Side-chain swaps in a minibinder against a HEPN domain protein

A loop histidine stands out in the mostly helical site considered here, on a HEPN domain-containing protein from Ignavibacteriales. The site also offers aromatic, aliphatic and charged side chains to a 73-residue minibinder. All structures and binding changes are computed from modelled interfaces, and none is measured.

Target sequence: MRDGMAKDQKEWFLQSEYDYESAQAMFQAGKYIYSVFMCHLSIEKYLKGIYRINQNVEPPRVHSLVFLVEVNKISVPEKFKNFLLEIDDAAVSTRYPDSLILLANEFEISVAHEIMLKTKEFMEWLKNEYQK

Starting binder: SLLRKVLKMTKEEAREFIEKEFKPRSKYLAEKYGQNENGDYAIGKMEDGEDDEDEEDLELVIAYAVASAIISQ

Backbone model:
Amino acid sequence: MRDGMAKDQKEWFLQSEYDYESAQAMFQAGKYIYSVFMCHLSIEKYLKGIYRINQNVEPPRVHSLVFLVEVNKISVPEKFKNFLLEIDDAAVSTRYPDSLILLANEFEISVAHEIMLKTKEFMEWLKNEYQK
Amino acid sequence: SLLRKVLKMTKEEAREFIEKEFKPRSKYLAEKYGQNENGDYAIGKMEDGEDDEDEEDLELVIAYAVASAIISQ
Repeated sequence: MRDGMAKDQKEWFLQSEYDYESAQAMFQAGKYIYSVFMCHLSIEKYLKGIYRINQNVEPPRVHSLVFLVEVNKISVPEKFKNFLLEIDDAAVSTRYPDSLILLANEFEISVAHEIMLKTKEFMEWLKNEYQK
Repeated sequence: SLLRKVLKMTKEEAREFIEKEFKPRSKYLAEKYGQNENGDYAIGKMEDGEDDEDEEDLELVIAYAVASAIISQ
């Protein structure tokens, strides 16, 4: 991409893909807190890539996926709305862990697995809408 | 990017990355951001940081977590 620019949309999308691959590696290793964190980061970077396309300026320095969806004016299918709220809440817990025992009870394998599946499904939907 | 490289590492390459790239900075990271009883760093403090060093530190900690996951498999 052109030099001297901050991260362009192509770089945002590429880093998003690596974040999801990292989530998979962490899940396989039983590191469910990090797996969930990387799922959230993957979506965040993809939405920031979309923002870069739409506005051609640096995305806001925010972590909320709900906010990023709103500023991009993305009409999210109903089946993803609760997921976005859930993963935004989880992202706070994964960033400031107090104790792994407490967080391990919240991020058991079944919860992390469901988050990973929904992340992939949502990312595929986003790609179909914005990478035609 | 660092994450792309780490994702493709063998276990031995991941061990070498931790020893040569991460460990020299581990004390600095613990002092700057804090570390819980399990050795986890407060990633949120790194993300909330406003300069390029905070972004580089976050990337390094994420890379460390992935390398550790590779070793543990």

The histidine is target H63, initially met by binder helix 3. Each step alters the baseline, meaning the best design so far. Residues belong to the binder unless marked as the target's.

The first step is A69E, at a helix 4 alanine that grazes target A25, M26, A29 and K31. The swap is strongly disfavored by the calculation. No reliable pose emerges, but a charged side chain probably suits this largely nonpolar patch poorly.

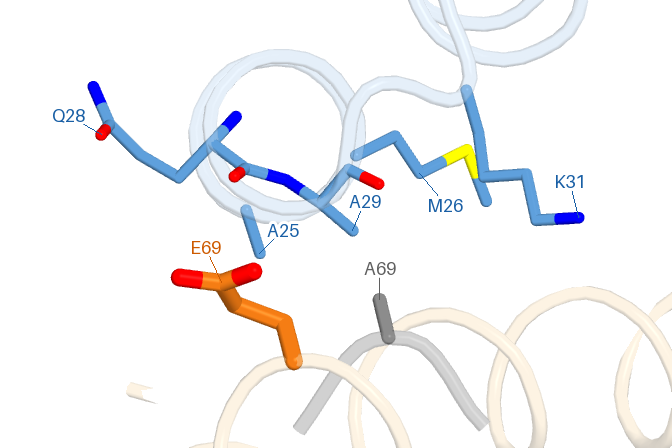
A69E beside target A25, M26, A29 and K31, with the old side chain gray, the new one orange and target residues blue. Each close-up shows one of several predicted models, with close polar atoms joined by dashes; the description keeps to bonds found in a majority of the models.

V66S replaces a helix 4 valine resting against target S22. The predicted effect is negative. The variant cannot be placed with confidence; serine may offer too little nonpolar surface here.

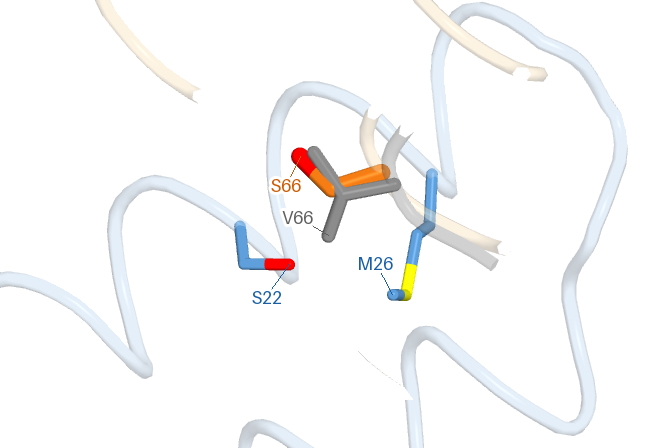
V66S with target S22 and M26.

The next step combines N36I, I43E, E47Y and E55Q. Loop residue N36 brushes target P97, while E55 in helix 4 has no lasting partner. In helix 3, I43 lies against target Y34 and F37, and E47 meets target H63. Together the swaps are computed to be highly unfavorable. The pose is uncertain, and although a charge beside two aromatic rings is a plausible cost, no swap can be singled out.

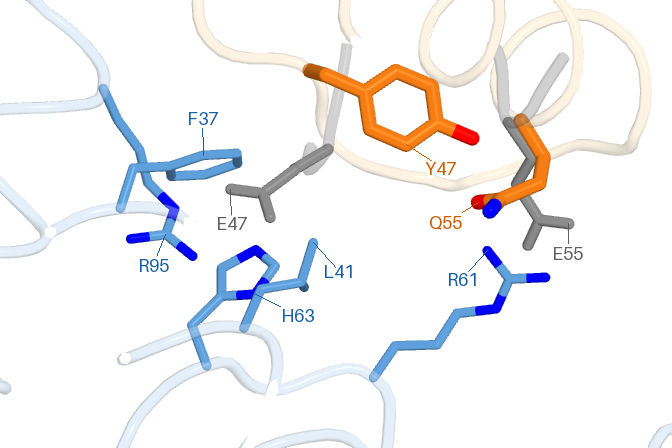
E47Y and E55Q, laid onto the earlier pose, with target F37, L41, R61, H63 and R95.

E37G removes a loop side chain that makes no consistent target contact. It is predicted to diminish binding. No dependable pose results, and the contacts do not explain the loss, though glycine may loosen the loop.

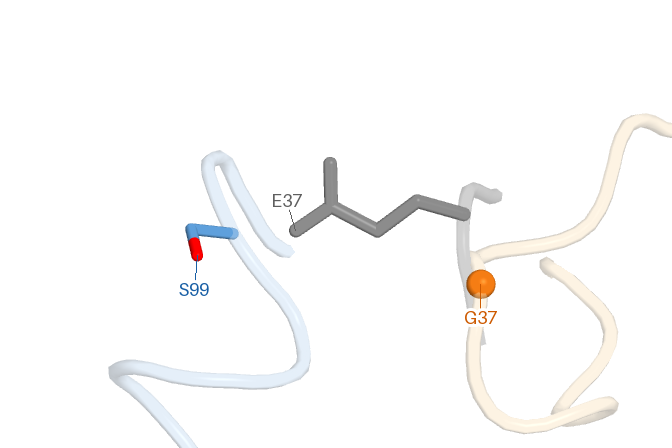
E37G with target S99.

A42L enlarges a loop alanine that just reaches target R95. The predicted effect is about neutral, and the starting design remains the baseline. Leucine settles against target P97, apparently to little advantage.

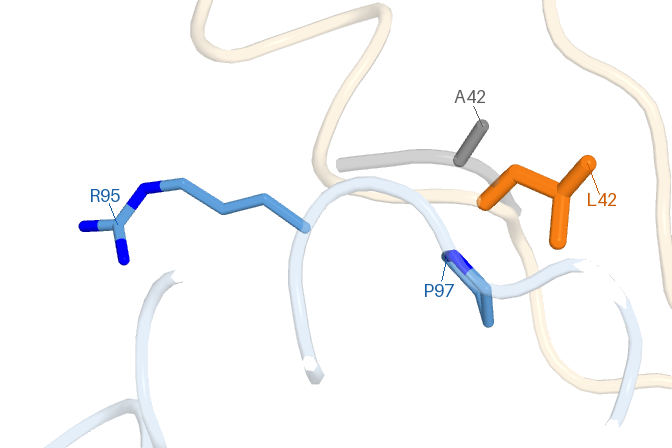
A42L with target R95 and P97.

E47W changes the helix 3 glutamate that touches target H63 and sits near the like charge of target E44. The swap is favored by the calculation and enters the baseline. Tryptophan contacts target F37, H40, L41, H63 and A91, hydrogen-bonding to that H63 through both side chain and backbone. N36 also engages target P97 and I101. The gain likely combines relief of charge repulsion with the burial of a broad ring.

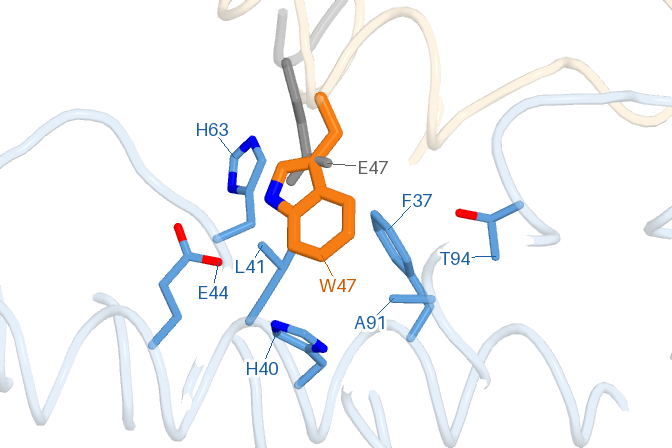
E47W among target F37, H40, L41, E44, H63 and A91.

In helix 1, L3V shortens a leucine lying against target Y18 and S22. This is computed to be unfavorable. Valine only skims target S22, while L7 loses target Y18 and V66 loses target S22, suggesting that the longer side chain helps seat its neighbors.

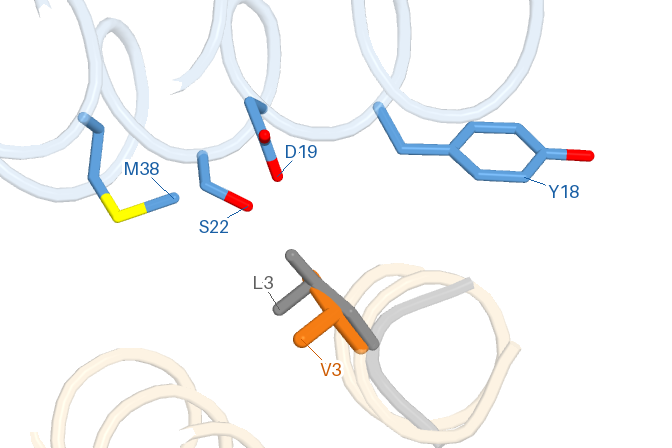
L3V with target Y18, D19, S22 and M38.

A65L extends a helix 4 alanine that touches target Y34. It is predicted to boost binding greatly and is carried forward. Leucine reaches target M26 as well as Y34, probably filling nonpolar space that alanine leaves open, although L3 slips away from target S22.

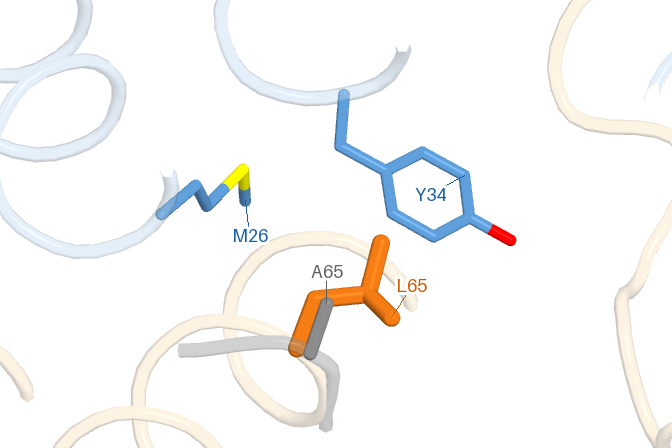
A65L with target M26 and Y34.

A42P alters the loop alanine, which now rests on target P97. The calculation is essentially indifferent, so alanine stays. Proline makes only glancing contact with target R95, which suggests that packing from this position matters little.

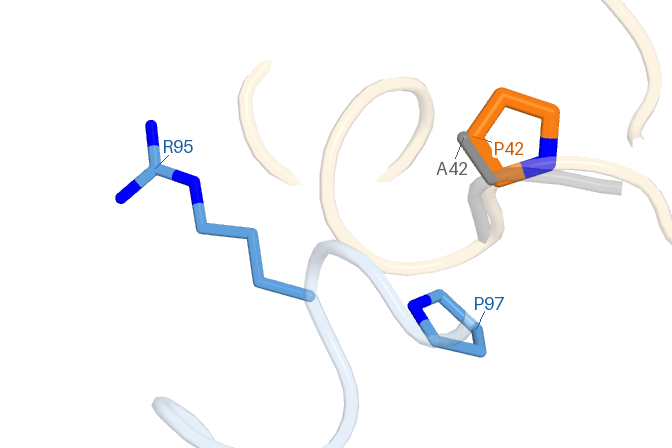
A42P with target R95 and P97.

W47Y, E55D, L65I and V66I come together. In the baseline, W47 lies among target F37, H40, L41, E44, H63 and A91, and E55 forms a salt bridge with target K7. L65 covers target M26 and Y34, and V66 meets target S22. The predicted effect is negative. Tyrosine misses target H40 and A91 and the side-chain hydrogen bond to target H63. D55 pairs with target R61, and both isoleucines retain the old partners, I65 adding target K31. The smaller ring may be responsible, but its effect is not isolated.

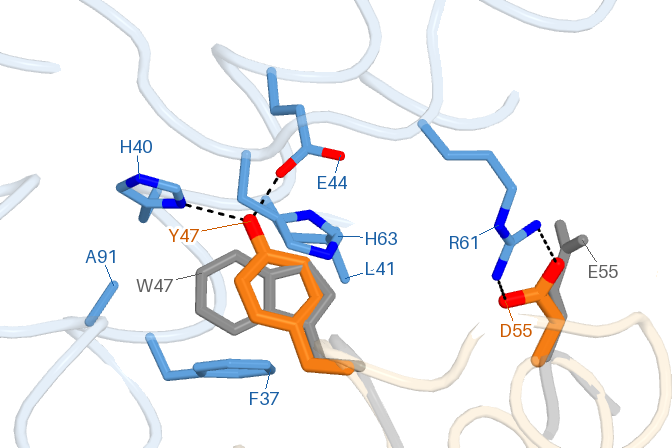
W47Y and E55D with target F37, H40, E44, R61, H63 and A91.

Another step joins K23L in helix 2 with L58F, I62L and I71L in helix 4. L58 touches target F37, I62 touches target F37 and M38, and the other two have no regular target partner. The set is computed to be favorable, and all four swaps join the baseline. F58 spans target F37 and L41, L62 shifts to target L41, and L23 and L71 stay off the interface. L65 gains target M38 and K45 gains target R95, while L3 loses target Y18 and I43 loses target Y34. Closer hydrophobic packing is a likely cause, though the credit belongs to the group.

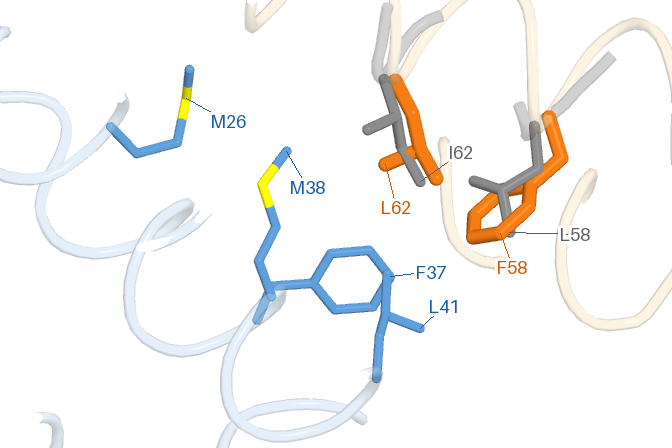
I62L and L58F with target M26, F37, M38 and L41.

L65Y puts a ring where leucine contacts target M26, Y34 and M38. The swap is disfavored by the calculation. Tyrosine keeps the first two partners but loses the third, and L62 moves from target L41 to F37. The flat ring seems to fit less well, despite a new salt bridge from E55 to target R61.

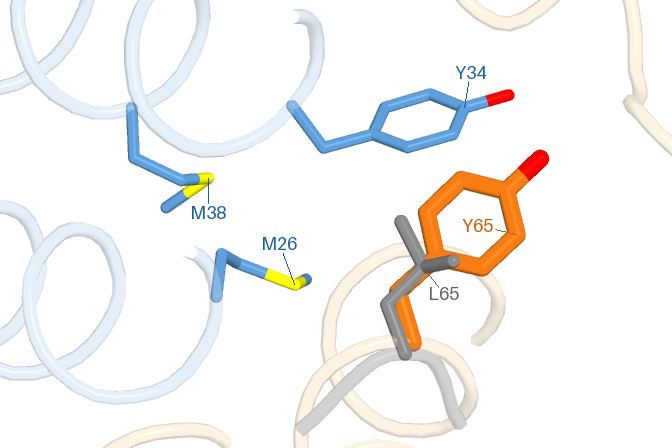
L65Y with target M26, Y34 and M38.

A69V adds bulk to the helix 4 alanine now sitting against target A25. Predicted binding is about unchanged, and the baseline stands. Valine also reaches target M26, A29 and K31, so the patch appears to tolerate a small nonpolar group without rewarding it.

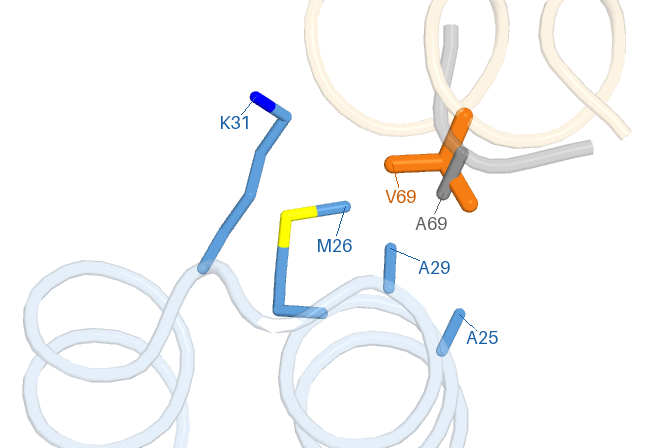
A69V with target A25, M26, A29 and K31.

F58Q exchanges the ring spanning target F37 and L41 for a polar amide. It is predicted to diminish binding sharply. Glutamine scarcely reaches target F37, L62 loses target L41, and I43 loses its packing and backbone hydrogen bond with target T94. A hydrophobic residue at position 58 probably supports the surrounding interface too.

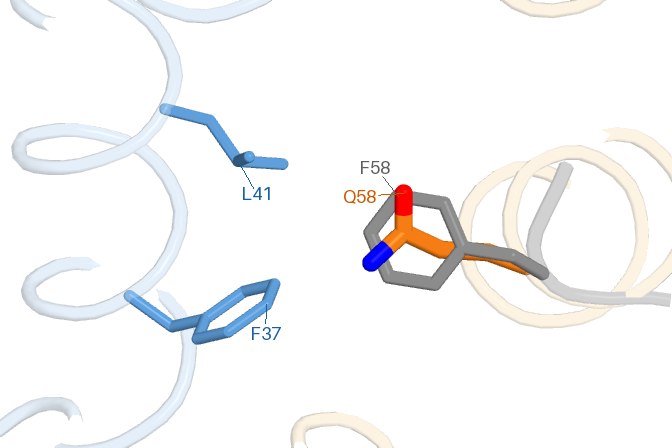
F58Q with target F37 and L41.

L65F replaces the leucine bridging target M26, Y34 and M38 with a nonpolar ring. The predicted effect is strongly negative. As with tyrosine, contact with target M38 disappears and L62 leaves target L41. Shape thus seems to matter beyond hydrophobicity, although the contacts do not clearly explain why phenylalanine fares worse than tyrosine.

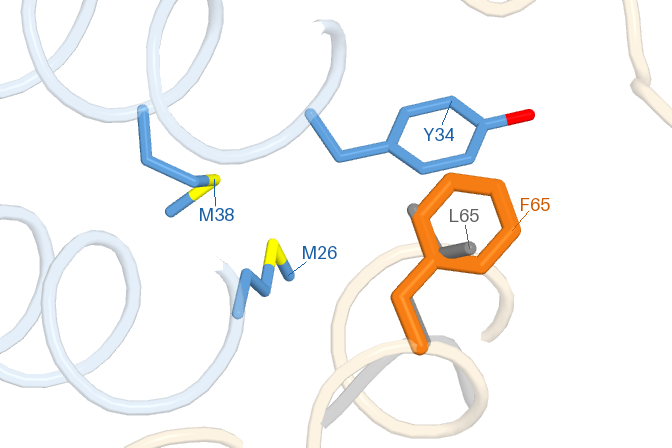
L65F with target M26, Y34 and M38.

D40N neutralizes a loop aspartate that leans on target Y34 and hydrogen-bonds to it. The swap is computed to be very unfavorable. Asparagine keeps a hydrogen bond but not the packing. R4 also loses its hydrogen bond to target Y18, and E37 and I43 part from target I101 and T94, respectively. The carboxylate, a stronger acceptor, may hold the loop in position.

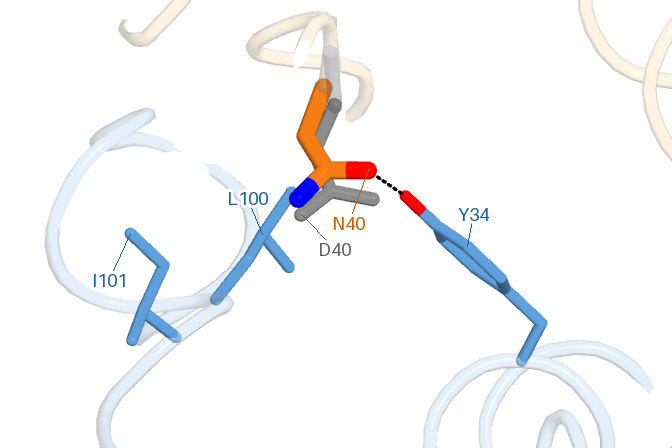
D40N with target Y34, L100 and I101.

L65H brings a polar ring to the leucine's place against target M26, Y34 and M38. It is heavily disfavored by the calculation. Histidine touches target K31 and Y34 and hydrogen-bonds to the latter, but leaves both methionines. Helix 1 contacts also rearrange, with L7 losing target Y18 and E21. The new bond apparently cannot repay the lost nonpolar packing.

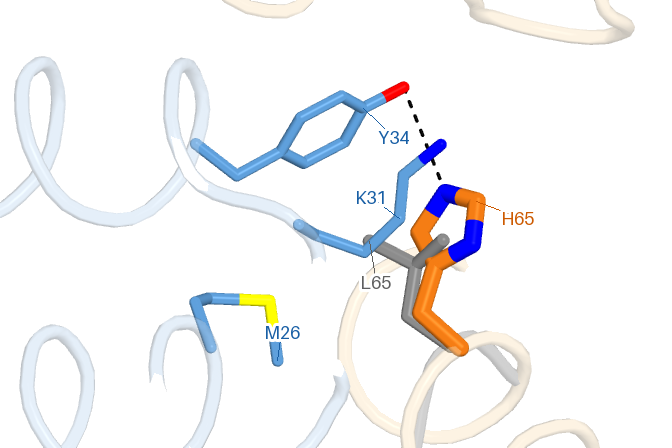
L65H with target M26, K31 and Y34, the old binder laid onto the new pose.

A42D, W47Y, E50A and V66I form the next step. Beforehand, A42 meets target P97, W47 nestles among target F37, H40, L41, H63, A91 and R95, loop residue E50 grazes target R61, and V66 touches target S22. The combination is predicted to diminish binding greatly. D42 finds no stable partner, and Y47 loses target L41 and moves its side-chain hydrogen bond from target H63 to H40. A50 brushes target L41 and H63, I66 keeps target S22, and N36 releases target P97 and I101. A disturbed loop and the smaller ring could both contribute, but their effects cannot be separated.

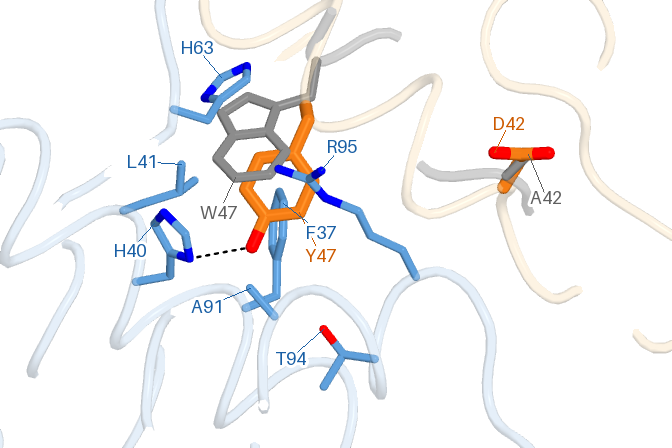
W47Y and A42D with target F37, H40, L41, H63, A91 and R95.

The best design overall carries K23L, E47W, L58F, I62L, A65L and I71L, and is strongly favored over the start by the calculation.

Final binder: SLLRKVLKMTKEEAREFIEKEFLPRSKYLAEKYGQNENGDYAIGKMWDGEDDEDEEDFELVLAYLVASAILSQ

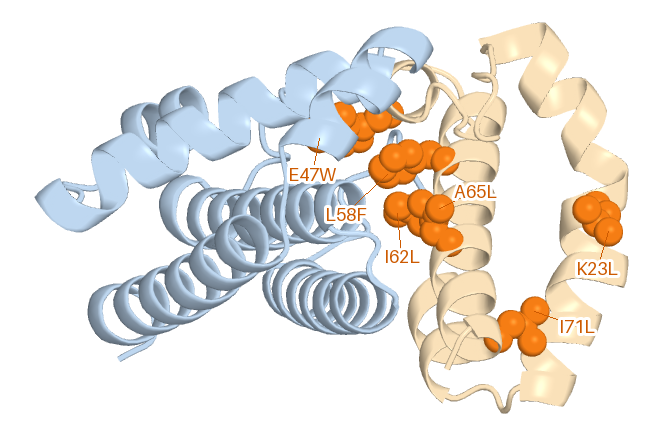
The final complex, with the target pale blue, the binder pale orange and side chains that differ from the start as orange spheres.

The predictions favor a binder that covers the target's nonpolar surface with closely fitted side chains. Position 47 does best with tryptophan, which lies against target F37, H40 and L41 while hydrogen-bonding to target H63. Position 65 prefers leucine against target M26, Y34 and M38. Position 58 calls for a large hydrophobic residue over target F37 and L41, here phenylalanine accompanied by L62.

Around this core, the calculation favors keeping aspartate at 40 against target Y34, valine at 66 against target S22, leucine at 3 and glutamate at 37. The modelled interface also includes backbone hydrogen bonds from I43 and G44 to target T94 and a salt bridge from D48 to target R95. Extra nonpolar bulk at 42 or 69 brings no predicted gain. The predictions argue against rings at 65, polar replacements at 58 or 66, glutamate at 47 or 69, asparagine at 40 and glycine at 37.